# Designing a helical binder against a durum wheat MADS-box protein

The target is a MADS-box domain-containing protein from durum wheat, *Triticum turgidum* subsp. *durum*.

Target sequence: MARLMETERKRRLAFTTRRRGLLDKARQLAALCGVAVTVVCTDPEGGALTVMETEEGVPALMENERKRALAFRNRRRVLLDKAGQLAALCGAQVAVVCADPWGGAPTVMETEAGVLARAY

Starting binder: NSERDFVIAFRILLNWLKKKSPELYKEAVKYLSKVKNPDVKREFFLALAKAAKEKDDKKSKEIIKKAIKKLKEAS

The predicted pose of the binder on its target:
């Protein structure tokens, strides 16, 4: 019994740590690149929902347009990879909605079909 | 209930629609202001999300037009 509880505690800590890291990365992307981001994440135990949204219209911290564009593409890729890892390693369901700083289609990513439908 | 929590995501999608087609945006907002059924609003949000994922622009616009028609029918 004690060993099963310790293993559950480690699994729980891994999830909460990875979720926090994911949300932090989303906030960093939003702040550096001046884009709004929403992250939706289910808790693998019980399905409780976490929704994190950043504000619109906040000026980018990065002033250099070329460096900002590169950072956006790289950081968005990392964010999406981290979302996929949270789902694959911890059994969470994750979705990301990320504005495009050039006015194109926003990035909409779900780690599986129906994440947004179930969360909304 | 996550409806309120999706306010920014909804705005991200609506702002994209506005840039893509000011006329479709104007029509959507008109009917959204009249819709009372939260399930209809939810379905419109999901349709916009689906349209944003769609790489084919023609198919993306068709998804949006169908979603606006449903808003109109429910408004």
């Amino acid at each position: 019994m004690a060993r099963l509880m310790e293993t559950e505690r480690k699994r729980r800590l891994a999830f909460t740590t990875r979720r926090r890291g994911l949300l932090d990365k989303a906030r960093q992307l939003a702040a550096l690149c001046g884009v709004a981001v929403t992250v939706v994440c289910t808790d693998p135990e019980g399905g409780a929902l976490t929704v994190m949204e950043t504000e619109e219209g906040v000026p980018a911290l990065m002033e250099n347009e070329r460096k900002r564009a590169l950072a956006f593409r790289n950081r968005r890729r990392v964010l999406l990879d981290k979302a996929g890892q949270l789902a694959a390693l911890c059994g969470a369901q994750v979705a990301v909605v990320c504005a495009d700083p050039w006015g194109g289609a926003p990035t909409v990513m779900e780690t599986e079909a129906g994440v947004l439908a179930r969360a909304y | 209930n996550s409806e309120r929590d999706f306010v920014i995501a909804f705005r991200i999608l609506l702002n994209w629609l506005k840039k893509k087609s000011p006329e479709l945006y104007k029509e959507a907002v008109k009917y959204l202001s009249k819709v009372k059924n939260p399930d209809v609003k939810r379905e419109f949000f999901l349709a916009l999300a689906k349209a944003a994922k769609e790489k084919d622009d023609k198919k993306s616009k068709e998804i949006i037009k169908k979603a606006i028609k449903k808003l109109k029918e429910a408004s």

Structures and outcomes here are computed, not measured, so read every statement about binding as a model's prediction.

## Helix 1 beside Glu53, helix 3 beside Pro106

The first candidate combines Val7Gln, Ile8Gln and Lys19Arg, all on the binder's helix 1. Compared with the starting template, it is predicted to enhance affinity for the target. Position 7 keeps its backbone hydrogen bond to target Glu53. Ile8 packs against target Glu53 and Glu56 and makes a backbone hydrogen bond to Glu53. Gln8 keeps all of that, adds packing on Ala36, and its side chain hydrogen-bonds to Thr38, Glu56 and the backbone of Thr54. Arg19 rests on target Gly103, as Lys19 did. Two hydrogen bonds elsewhere disappear, from binder Ala9 to Glu53 and from Asn15 to Glu56. A polar side chain probably suits the polar surroundings of position 8, though the three changes came together and none can claim the gain. All three carry forward into the template.

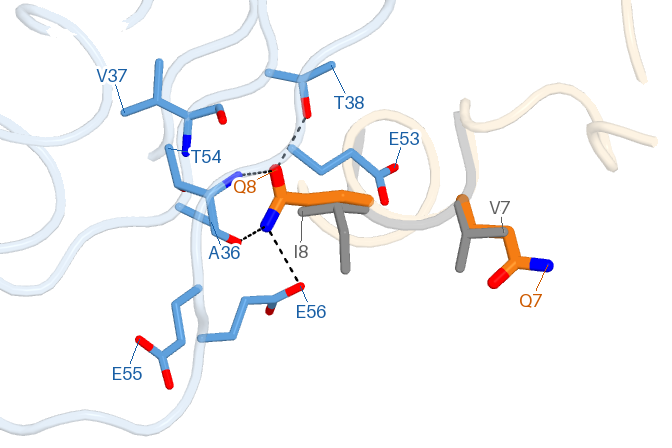
Close-up of Ile8Gln and Val7Gln near target residues including Thr38, Glu53, Thr54 and Glu56, with old side chains in gray, new ones in orange and the target's residues in blue. Only one of the repeated predictions is pictured each time, with dashes for its possible hydrogen bonds; the description keeps to bonds found in a majority of the models.

The next candidate makes one substitution on helix 3, Ala52Glu. For this variant, binding to the target probably deteriorates badly. In the template, small Ala52 packs on target Pro106. With Glu52 the model no longer settles on a reliable placement for the binder, so there are no new contacts to compare. A likely reason is that a larger, charged side chain is a poor neighbor for nonpolar proline. The template stays as it was.

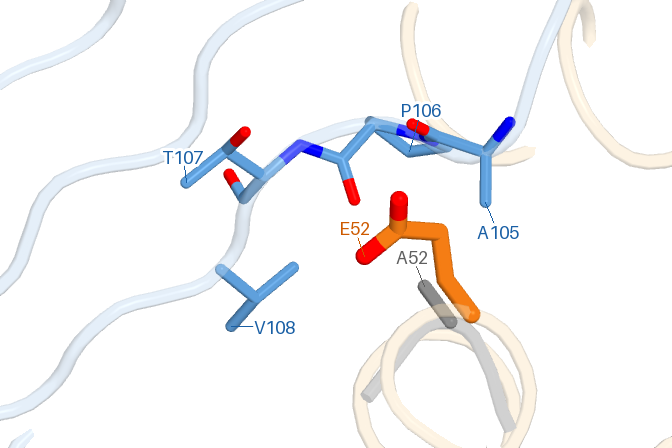
Close-up of Ala52Glu near target Ala105, Pro106, Thr107 and Val108, with the variant laid onto the earlier design's pose.

## Around Tyr120 and along helix 3

This candidate joins Phe6Tyr and Ile12Leu on helix 1 to Phe45Arg on helix 3. Under these substitutions, the predicted affinity of the binder moves sharply downward. Phe6 packs on target Val40, Val51, Ala119 and Tyr120; Tyr6 gives up Val40 and picks up Leu49. Leu12 keeps Ala36 and Ala99 but loses Val97 and Pro106, which Ile12 also covers. Arg45 still packs on Tyr120, as Phe45 does. Nearby, binder Arg42 loses its hydrogen bond to the backbone of Tyr120. The thinner contact at position 12 may contribute, but the three effects cannot be separated. The template is unchanged.

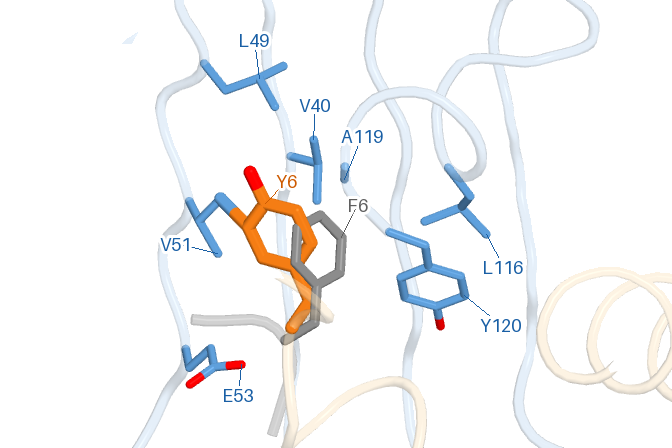
Close-up of Phe6Tyr near target residues including Val40, Leu49, Val51, Ala119 and Tyr120.

Next come Leu13Asn on helix 1 and Leu46Glu and Lys53Leu on helix 3. Compared with the template, this candidate is predicted to reduce affinity for the target by a large margin. Leu13 only grazes target Pro106 and Val108, and Asn13 does little more, adding a light touch on Val97. Leu46 packs on target Leu116 and Ala117, whereas Glu46 has only faint contact with Ala117 and Tyr120. Lys53 packs on Val108 and forms a salt bridge with Glu110; Leu53 keeps the packing but has no charge to offer. Binder Phe6 also loses Val40 and Val51. Putting a charge at 46 and removing one at 53 both look unfavorable, but the candidate does not tell them apart. The template stands.

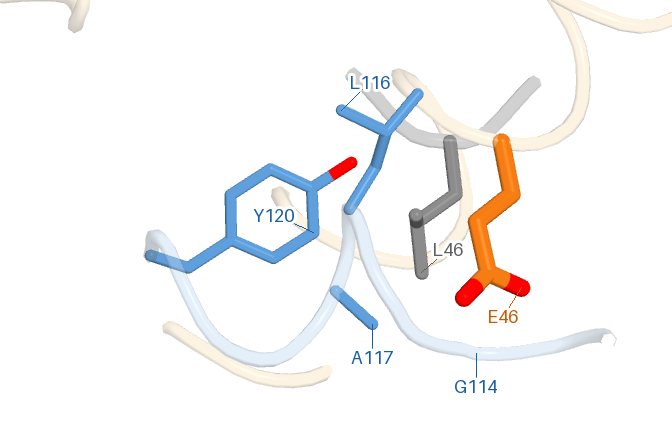
Close-up of Leu46Glu near target Gly114, Leu116, Ala117 and Tyr120.

## Position 8, then the nonpolar patch at Pro106

A single substitution, Gln8Asn, returns to helix 1. For this variant, binding to the target probably deteriorates, and by a lot. Asn8 retains the backbone hydrogen bond to target Glu53, the packing on Glu53 and the side chain's hydrogen bond to the backbone of Thr54. It loses the hydrogen bonds to Thr38 and Glu56 and the packing on Ala36 and Glu56. The neighboring Gln7 also drops its backbone hydrogen bond to Glu53. Asparagine carries the same amide group as glutamine on a shorter side chain, so reach is the likely problem. Gln8 remains in the template.

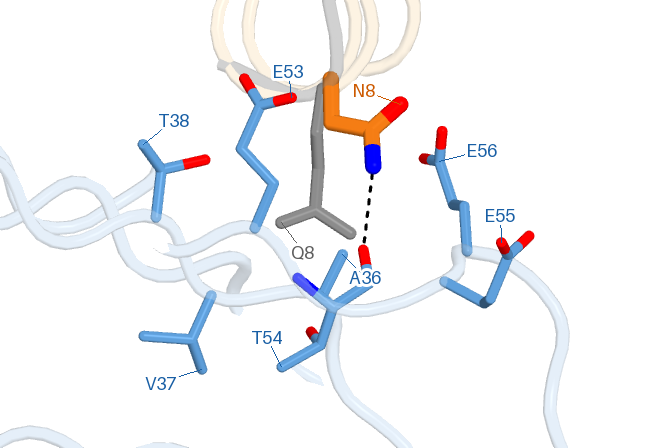
Close-up of Gln8Asn near target residues including Ala36, Thr38, Glu53, Thr54 and Glu56.

The following candidate carries Leu13Val and Arg19Ser on helix 1 with Ala52Met on helix 3. Under this trio, predicted affinity falls steeply. In the template, Leu13 brushes target Pro106 and Val108, Arg19 packs on Gly103, and Ala52 packs on Pro106. The model finds no dependable arrangement for the variant, so the fate of those contacts is unknown. Valine and serine are smaller than the residues they replace and methionine is larger than alanine, so a change in fit is plausible, but nothing here isolates a cause. None of the three is kept.

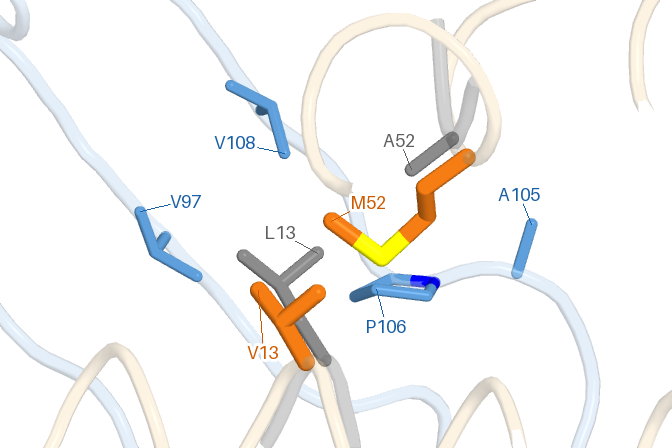
Close-up of Ala52Met and Leu13Val near target Val97, Ala105, Pro106 and Val108, with the variant laid onto the earlier design's pose.

Position 13 now changes alone, by Leu13Phe. Compared with the template, this candidate is predicted to enhance affinity for the target. Where Leu13 has only marginal contact with target Pro106 and Val108, Phe13 packs firmly on both and on Val97 as well. The larger aromatic side chain probably covers more of this nonpolar patch. No other contact shifts, and with one substitution the predicted gain belongs to it. Phe13 joins Gln7, Gln8 and Arg19 in the template.

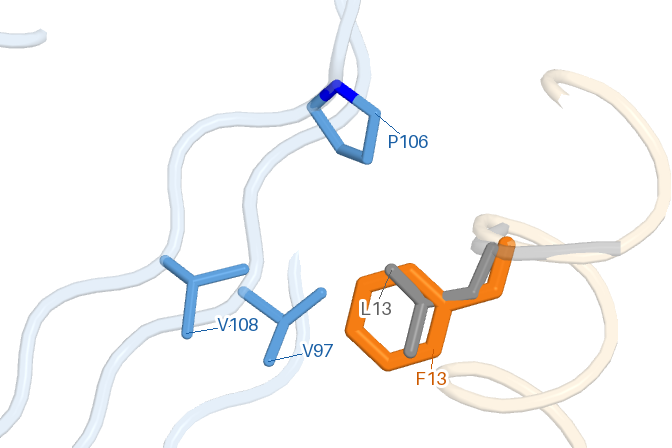
Close-up of Leu13Phe near target Val97, Pro106 and Val108.

## Helix 3 at Tyr120, and helix 1 facing it

Three helix 3 substitutions come next: Lys41Phe, Arg42Tyr and Phe45Leu. For this variant, binding to the target probably deteriorates severely. Lys41 touches target Tyr120 lightly, and Phe41 has no lasting contact. Arg42 packs on Tyr120 while its side chain hydrogen-bonds to the backbone of Ala117 and Tyr120. Tyr42 moves to other partners, hydrogen-bonding to Glu110 and the backbone of Gly114 and packing on Gly114, Leu116 and Ala117. Leu45 gives up Phe45's packing on Tyr120 for a slight touch on Leu116. The new contacts evidently do not compensate in the model, perhaps because so little still holds Tyr120 from this helix. The template does not change.

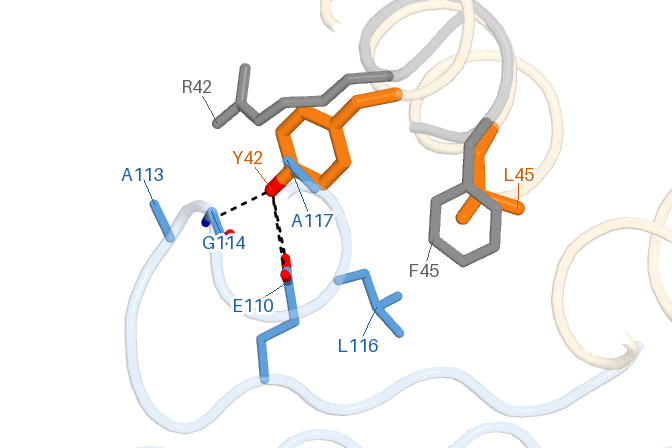
Close-up of Arg42Tyr and Phe45Leu near target Glu110, Ala113, Gly114, Leu116 and Ala117, with the old binder laid onto the new pose.

Another candidate pairs Gln7Glu and Ile12Asp on helix 1 with Phe45Tyr on helix 3. Under these substitutions, the predicted affinity of the binder drops heavily. The template uses the backbone of Gln7 to hydrogen-bond with target Glu53, packs Ile12 among Ala36, Val97, Ala99 and Pro106, and sets Phe45 against Tyr120. The variant has no trustworthy modelled placement, so its contacts cannot be read. A charged aspartate in the nonpolar surroundings of Ile12 is a reasonable suspect, though not an isolated one. The template carries on.

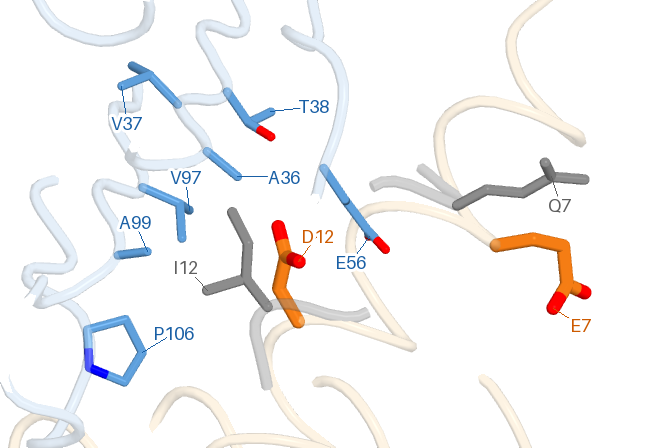
Close-up of Ile12Asp and Gln7Glu near target residues including Ala36, Thr38, Val97, Ala99 and Pro106.

Helix 1 then takes Ser2Leu, Asp5Gly and Gln8Ile together. Compared with the template, this candidate is predicted to reduce affinity for the target, a clear loss though not among the largest. Ser2 packs on target Tyr120, and Leu2 finds no stable partner. Asp5 packs on Val51, while Gly5 makes only weak contact with Val51 and Glu53. Ile8 keeps the backbone hydrogen bond to Glu53 and the packing there, but loses every side-chain hydrogen bond of Gln8. Ala9 and Asn15 regain hydrogen bonds to Glu53 and Glu56. Swapping a polar side chain for a nonpolar one at position 8 may explain part of the loss. All three positions keep their template residues.

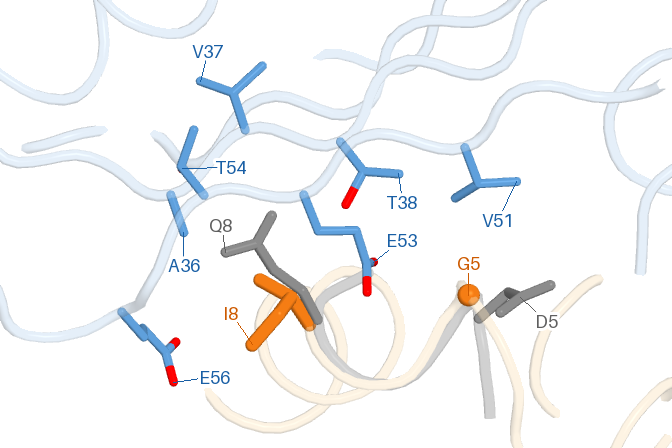
Close-up of Gln8Ile and Asp5Gly near target residues including Thr38, Val51, Glu53, Thr54 and Glu56.

## The Leu116 contact and the start of helix 1

Leu46Phe is tested alone on helix 3. For this variant, binding to the target probably deteriorates strongly. Yet Phe46 packs on target Leu116 and Ala117 just as Leu46 does. The differences appear on helix 1, where Ser2 loses Tyr120, Asp5 loses Val51 and Phe6 loses Val40, while Gln7 gains packing on Tyr120. The extra bulk of phenylalanine may nudge the binder out of place, but the local contacts do not explain so large a drop. Leu46 stays.

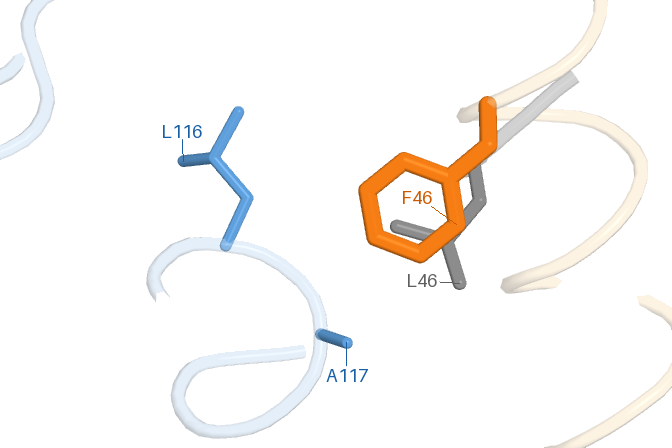
Close-up of Leu46Phe near target Leu116 and Ala117.

Phe6Tyr, seen earlier in a group, now stands alone. Under this substitution, predicted affinity moves downward, plainly but less than in the steepest falls. Phe6 packs on target Val40, Val51, Ala119 and Tyr120; Tyr6 keeps no steady contact at all. Ser2 and Asp5 also lose their target contacts, and Gln7 exchanges its backbone hydrogen bond to Glu53 for packing on Tyr120. Tyrosine adds a polar hydroxyl to the ring, which probably sits poorly in largely nonpolar surroundings. Phe6 is retained.

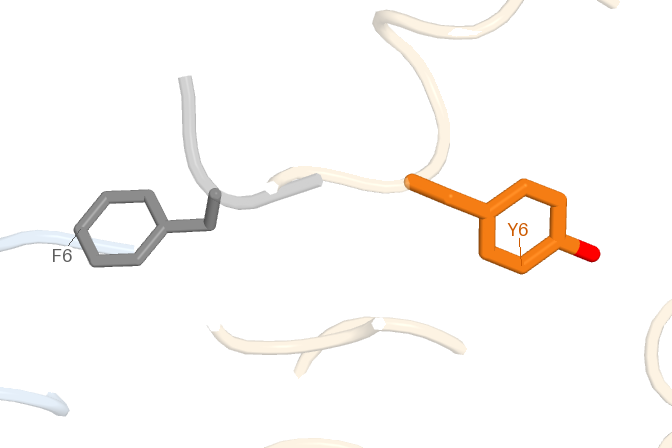
Close-up of Phe6Tyr with the old binder laid onto the new pose, where no target residue is close enough to be drawn.

The next set is Asp5Ala on helix 1 with Arg42Lys and Phe45Leu on helix 3. Compared with the template, the candidate is predicted to reduce affinity for the target greatly. Ala5 still packs on target Val51 and gains backbone hydrogen bonds to Glu53 and Tyr120. Lys42 packs on Tyr120 but lacks Arg42's hydrogen bonds to the backbone of Ala117 and Tyr120. Leu45 also keeps Tyr120, without an aromatic ring. Meanwhile Phe6 loses Val40 and Val51. The missing hydrogen bonds at 42 are one plausible cost among several. The template holds.

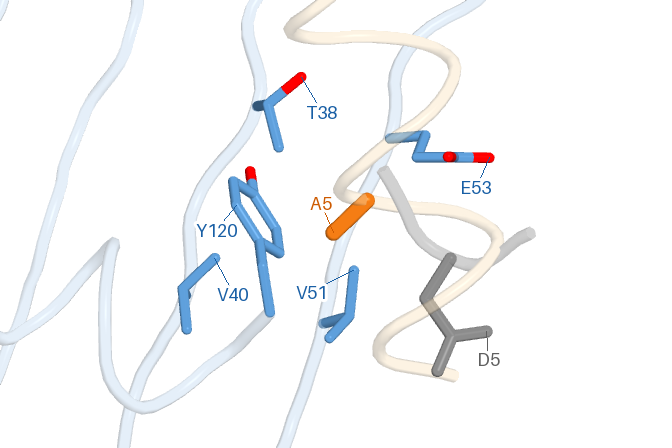
Close-up of Asp5Ala near target Thr38, Val40, Val51, Glu53 and Tyr120.

Phe6Trp and Arg19Tyr on helix 1 now combine with Arg42His on helix 3. For this variant, binding to the target probably deteriorates by a wide margin. Trp6 has none of Phe6's lasting target contacts. Tyr19 still packs on target Gly103 but loses the hydrogen bond Arg19 makes to that residue's backbone. His42 packs on Tyr120 without Arg42's backbone-directed hydrogen bonds. Tryptophan's larger ring system may not fit where phenylalanine does, although the other two losses could matter as much. No substitution carries over.

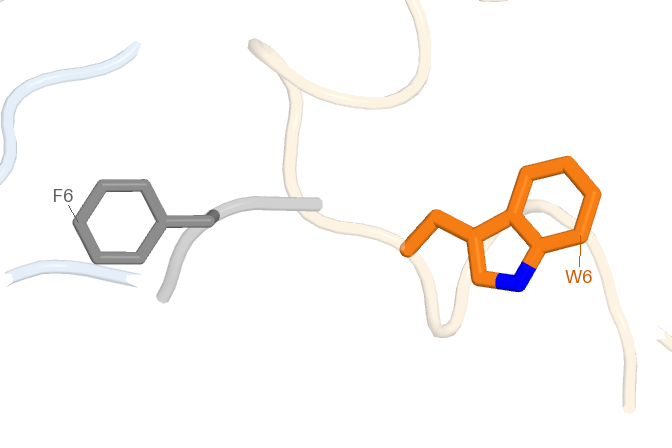
Close-up of Phe6Trp with the old binder laid onto the new pose, where no target residue is close enough to be drawn.

## Val108 and the polar edge at Glu53

Phe13Tyr revisits the patch near Pro106 with a single change. Under it, predicted affinity falls far below the template's. Tyr13 keeps target Val97 and Pro106 but loses Val108. On the same helix, Ser2 loses Tyr120, Asp5 loses Val51 and Phe6 loses Val40, while Gln7 gains Tyr120 and, on helix 3, Phe45 gains Leu116. The two side chains differ only by a hydroxyl, so added polarity against a nonpolar patch is the likely reason. Phe13 remains.

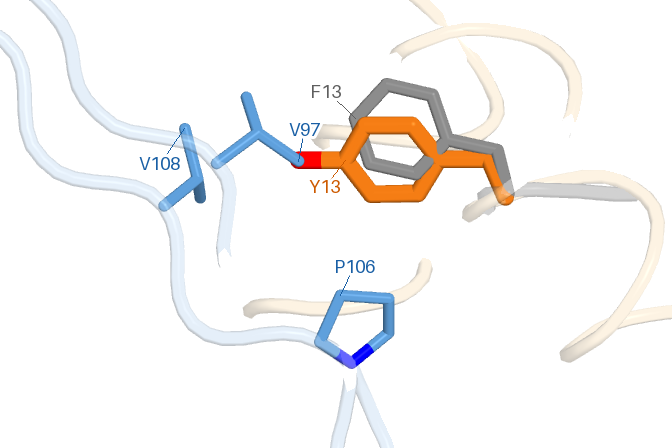
Close-up of Phe13Tyr near target Val97, Pro106 and Val108.

Gln8Arg also comes alone. Compared with the template, this candidate is predicted to reduce affinity for the target substantially. Arg8 packs on target Glu53 and forms a salt bridge with Glu55. In exchange it gives up the hydrogen bonds to Thr38, Glu56 and the backbone of Thr54, the backbone hydrogen bond to Glu53, and the packing on Ala36 and Glu56. Phe6 also loses Val40 and Val51. One new charge pair apparently does not repay a whole network of lost contacts. Gln8 is kept.

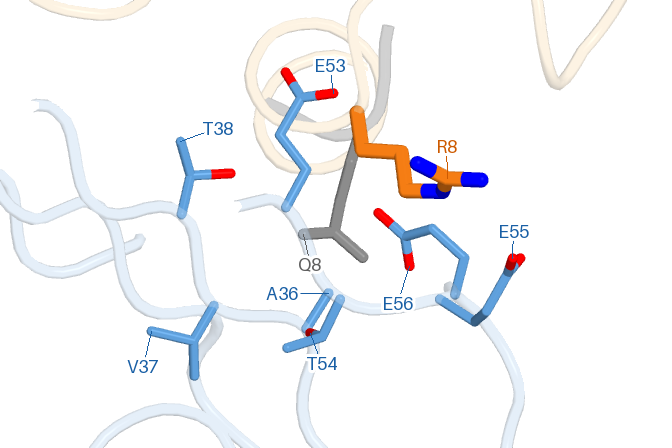
Close-up of Gln8Arg near target residues including Thr38, Glu53, Thr54, Glu55 and Glu56.

Another group joins Asp5Ala and Gln8Met on helix 1 to Lys26Glu on helix 2. For this variant, binding to the target probably deteriorates markedly. Ala5 makes only slight contact with target Val51, Glu53 and Tyr120. Met8 keeps the backbone hydrogen bond to Glu53 and the packing on Glu53 and Glu56, but its side chain makes no hydrogen bonds. Position 26 has no steady target contact before or after. Phe6 again loses Val40 and Val51. Methionine's nonpolar side chain cannot replace the amide of Gln8, a likely part of the loss. The template is untouched.

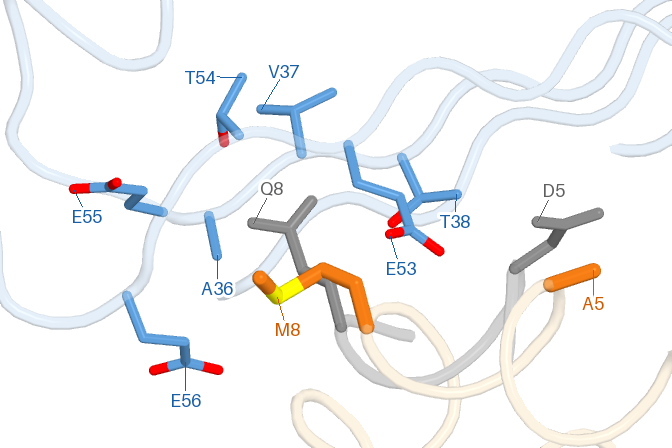
Close-up of Gln8Met and Asp5Ala near target residues including Ala36, Thr38, Glu53, Thr54 and Glu56.

Asp5Ala, Gln8Ile and Phe10Leu make up one more helix 1 candidate. Under these substitutions, the predicted affinity of the binder moves steeply downward. Ala5 packs on target Val51 and Glu53. Ile8 keeps only packing on Glu53, with none of Gln8's hydrogen bonds. Phe10 grazes Tyr120, and Leu10 has no steady contact. Arg4 gains a salt bridge with Glu53 and Ser2 a hydrogen bond to the backbone of Ala119, but Phe6 loses Val40 and Val51. The lost polar contacts at position 8 again look costly, without being isolated. The template keeps its residues.

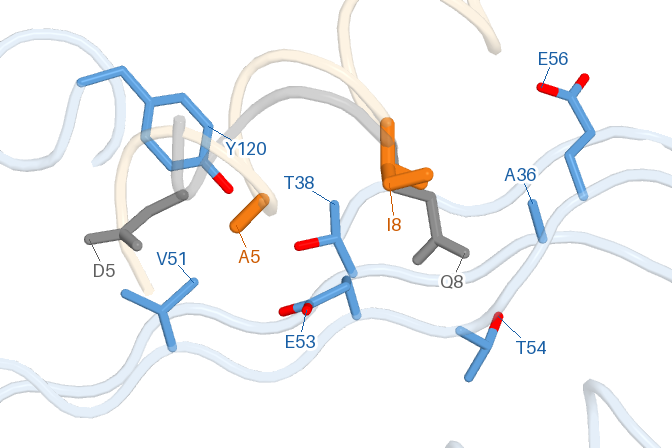
Close-up of Gln8Ile and Asp5Ala near target residues including Ala36, Thr38, Val51, Glu53 and Tyr120.

## The whole interface

The best design overall is the template that took shape with Leu13Phe. It differs from the starting binder by Val7Gln, Ile8Gln, Leu13Phe and Lys19Arg, and is predicted to bind far better than that start.

Final binder: NSERDFQQAFRIFLNWLKRKSPELYKEAVKYLSKVKNPDVKREFFLALAKAAKEKDDKKSKEIIKKAIKKLKEAS

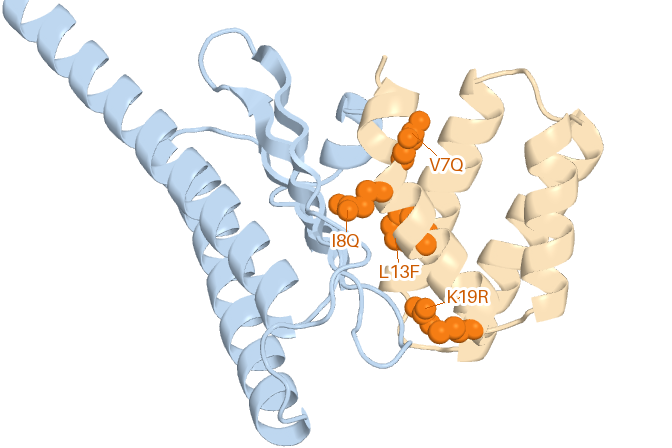
The whole final complex, with the target in pale blue, the binder in pale orange and the side chains that differ from the start as orange spheres.

## What this target wants from a binder

On helix 1, the predictions favor glutamine at position 8, long enough and polar enough to bond with target Thr38, Glu56 and the Thr54 backbone. Asparagine and arginine each fare much worse there alone, and isoleucine and methionine do no better in groups. Position 13 favors phenylalanine against Val97, Pro106 and Val108; the single tyrosine swap is costly. Position 6 also favors phenylalanine, beside Val40, Val51, Ala119 and Tyr120.

Evidence is softer at position 12, where isoleucine lies among Ala36, Val97, Ala99 and Pro106, and at position 19, where arginine meets Gly103. Their alternatives were tried only in company.

On helix 3, the predictions favor leucine at 46 facing Leu116 and Ala117, since phenylalanine alone loses heavily, and a small alanine at 52 beside Pro106, since glutamate alone does too. Arginine at 42, phenylalanine at 45 and lysine at 53 look well matched to the Ala117 and Tyr120 backbone, the Tyr120 side chain and Glu110 respectively, but their replacements were never isolated.

What the predictions advise against is adding polarity to the nonpolar patches, adding bulk where the fit is already close, and trading Gln8's several hydrogen bonds for a single new contact.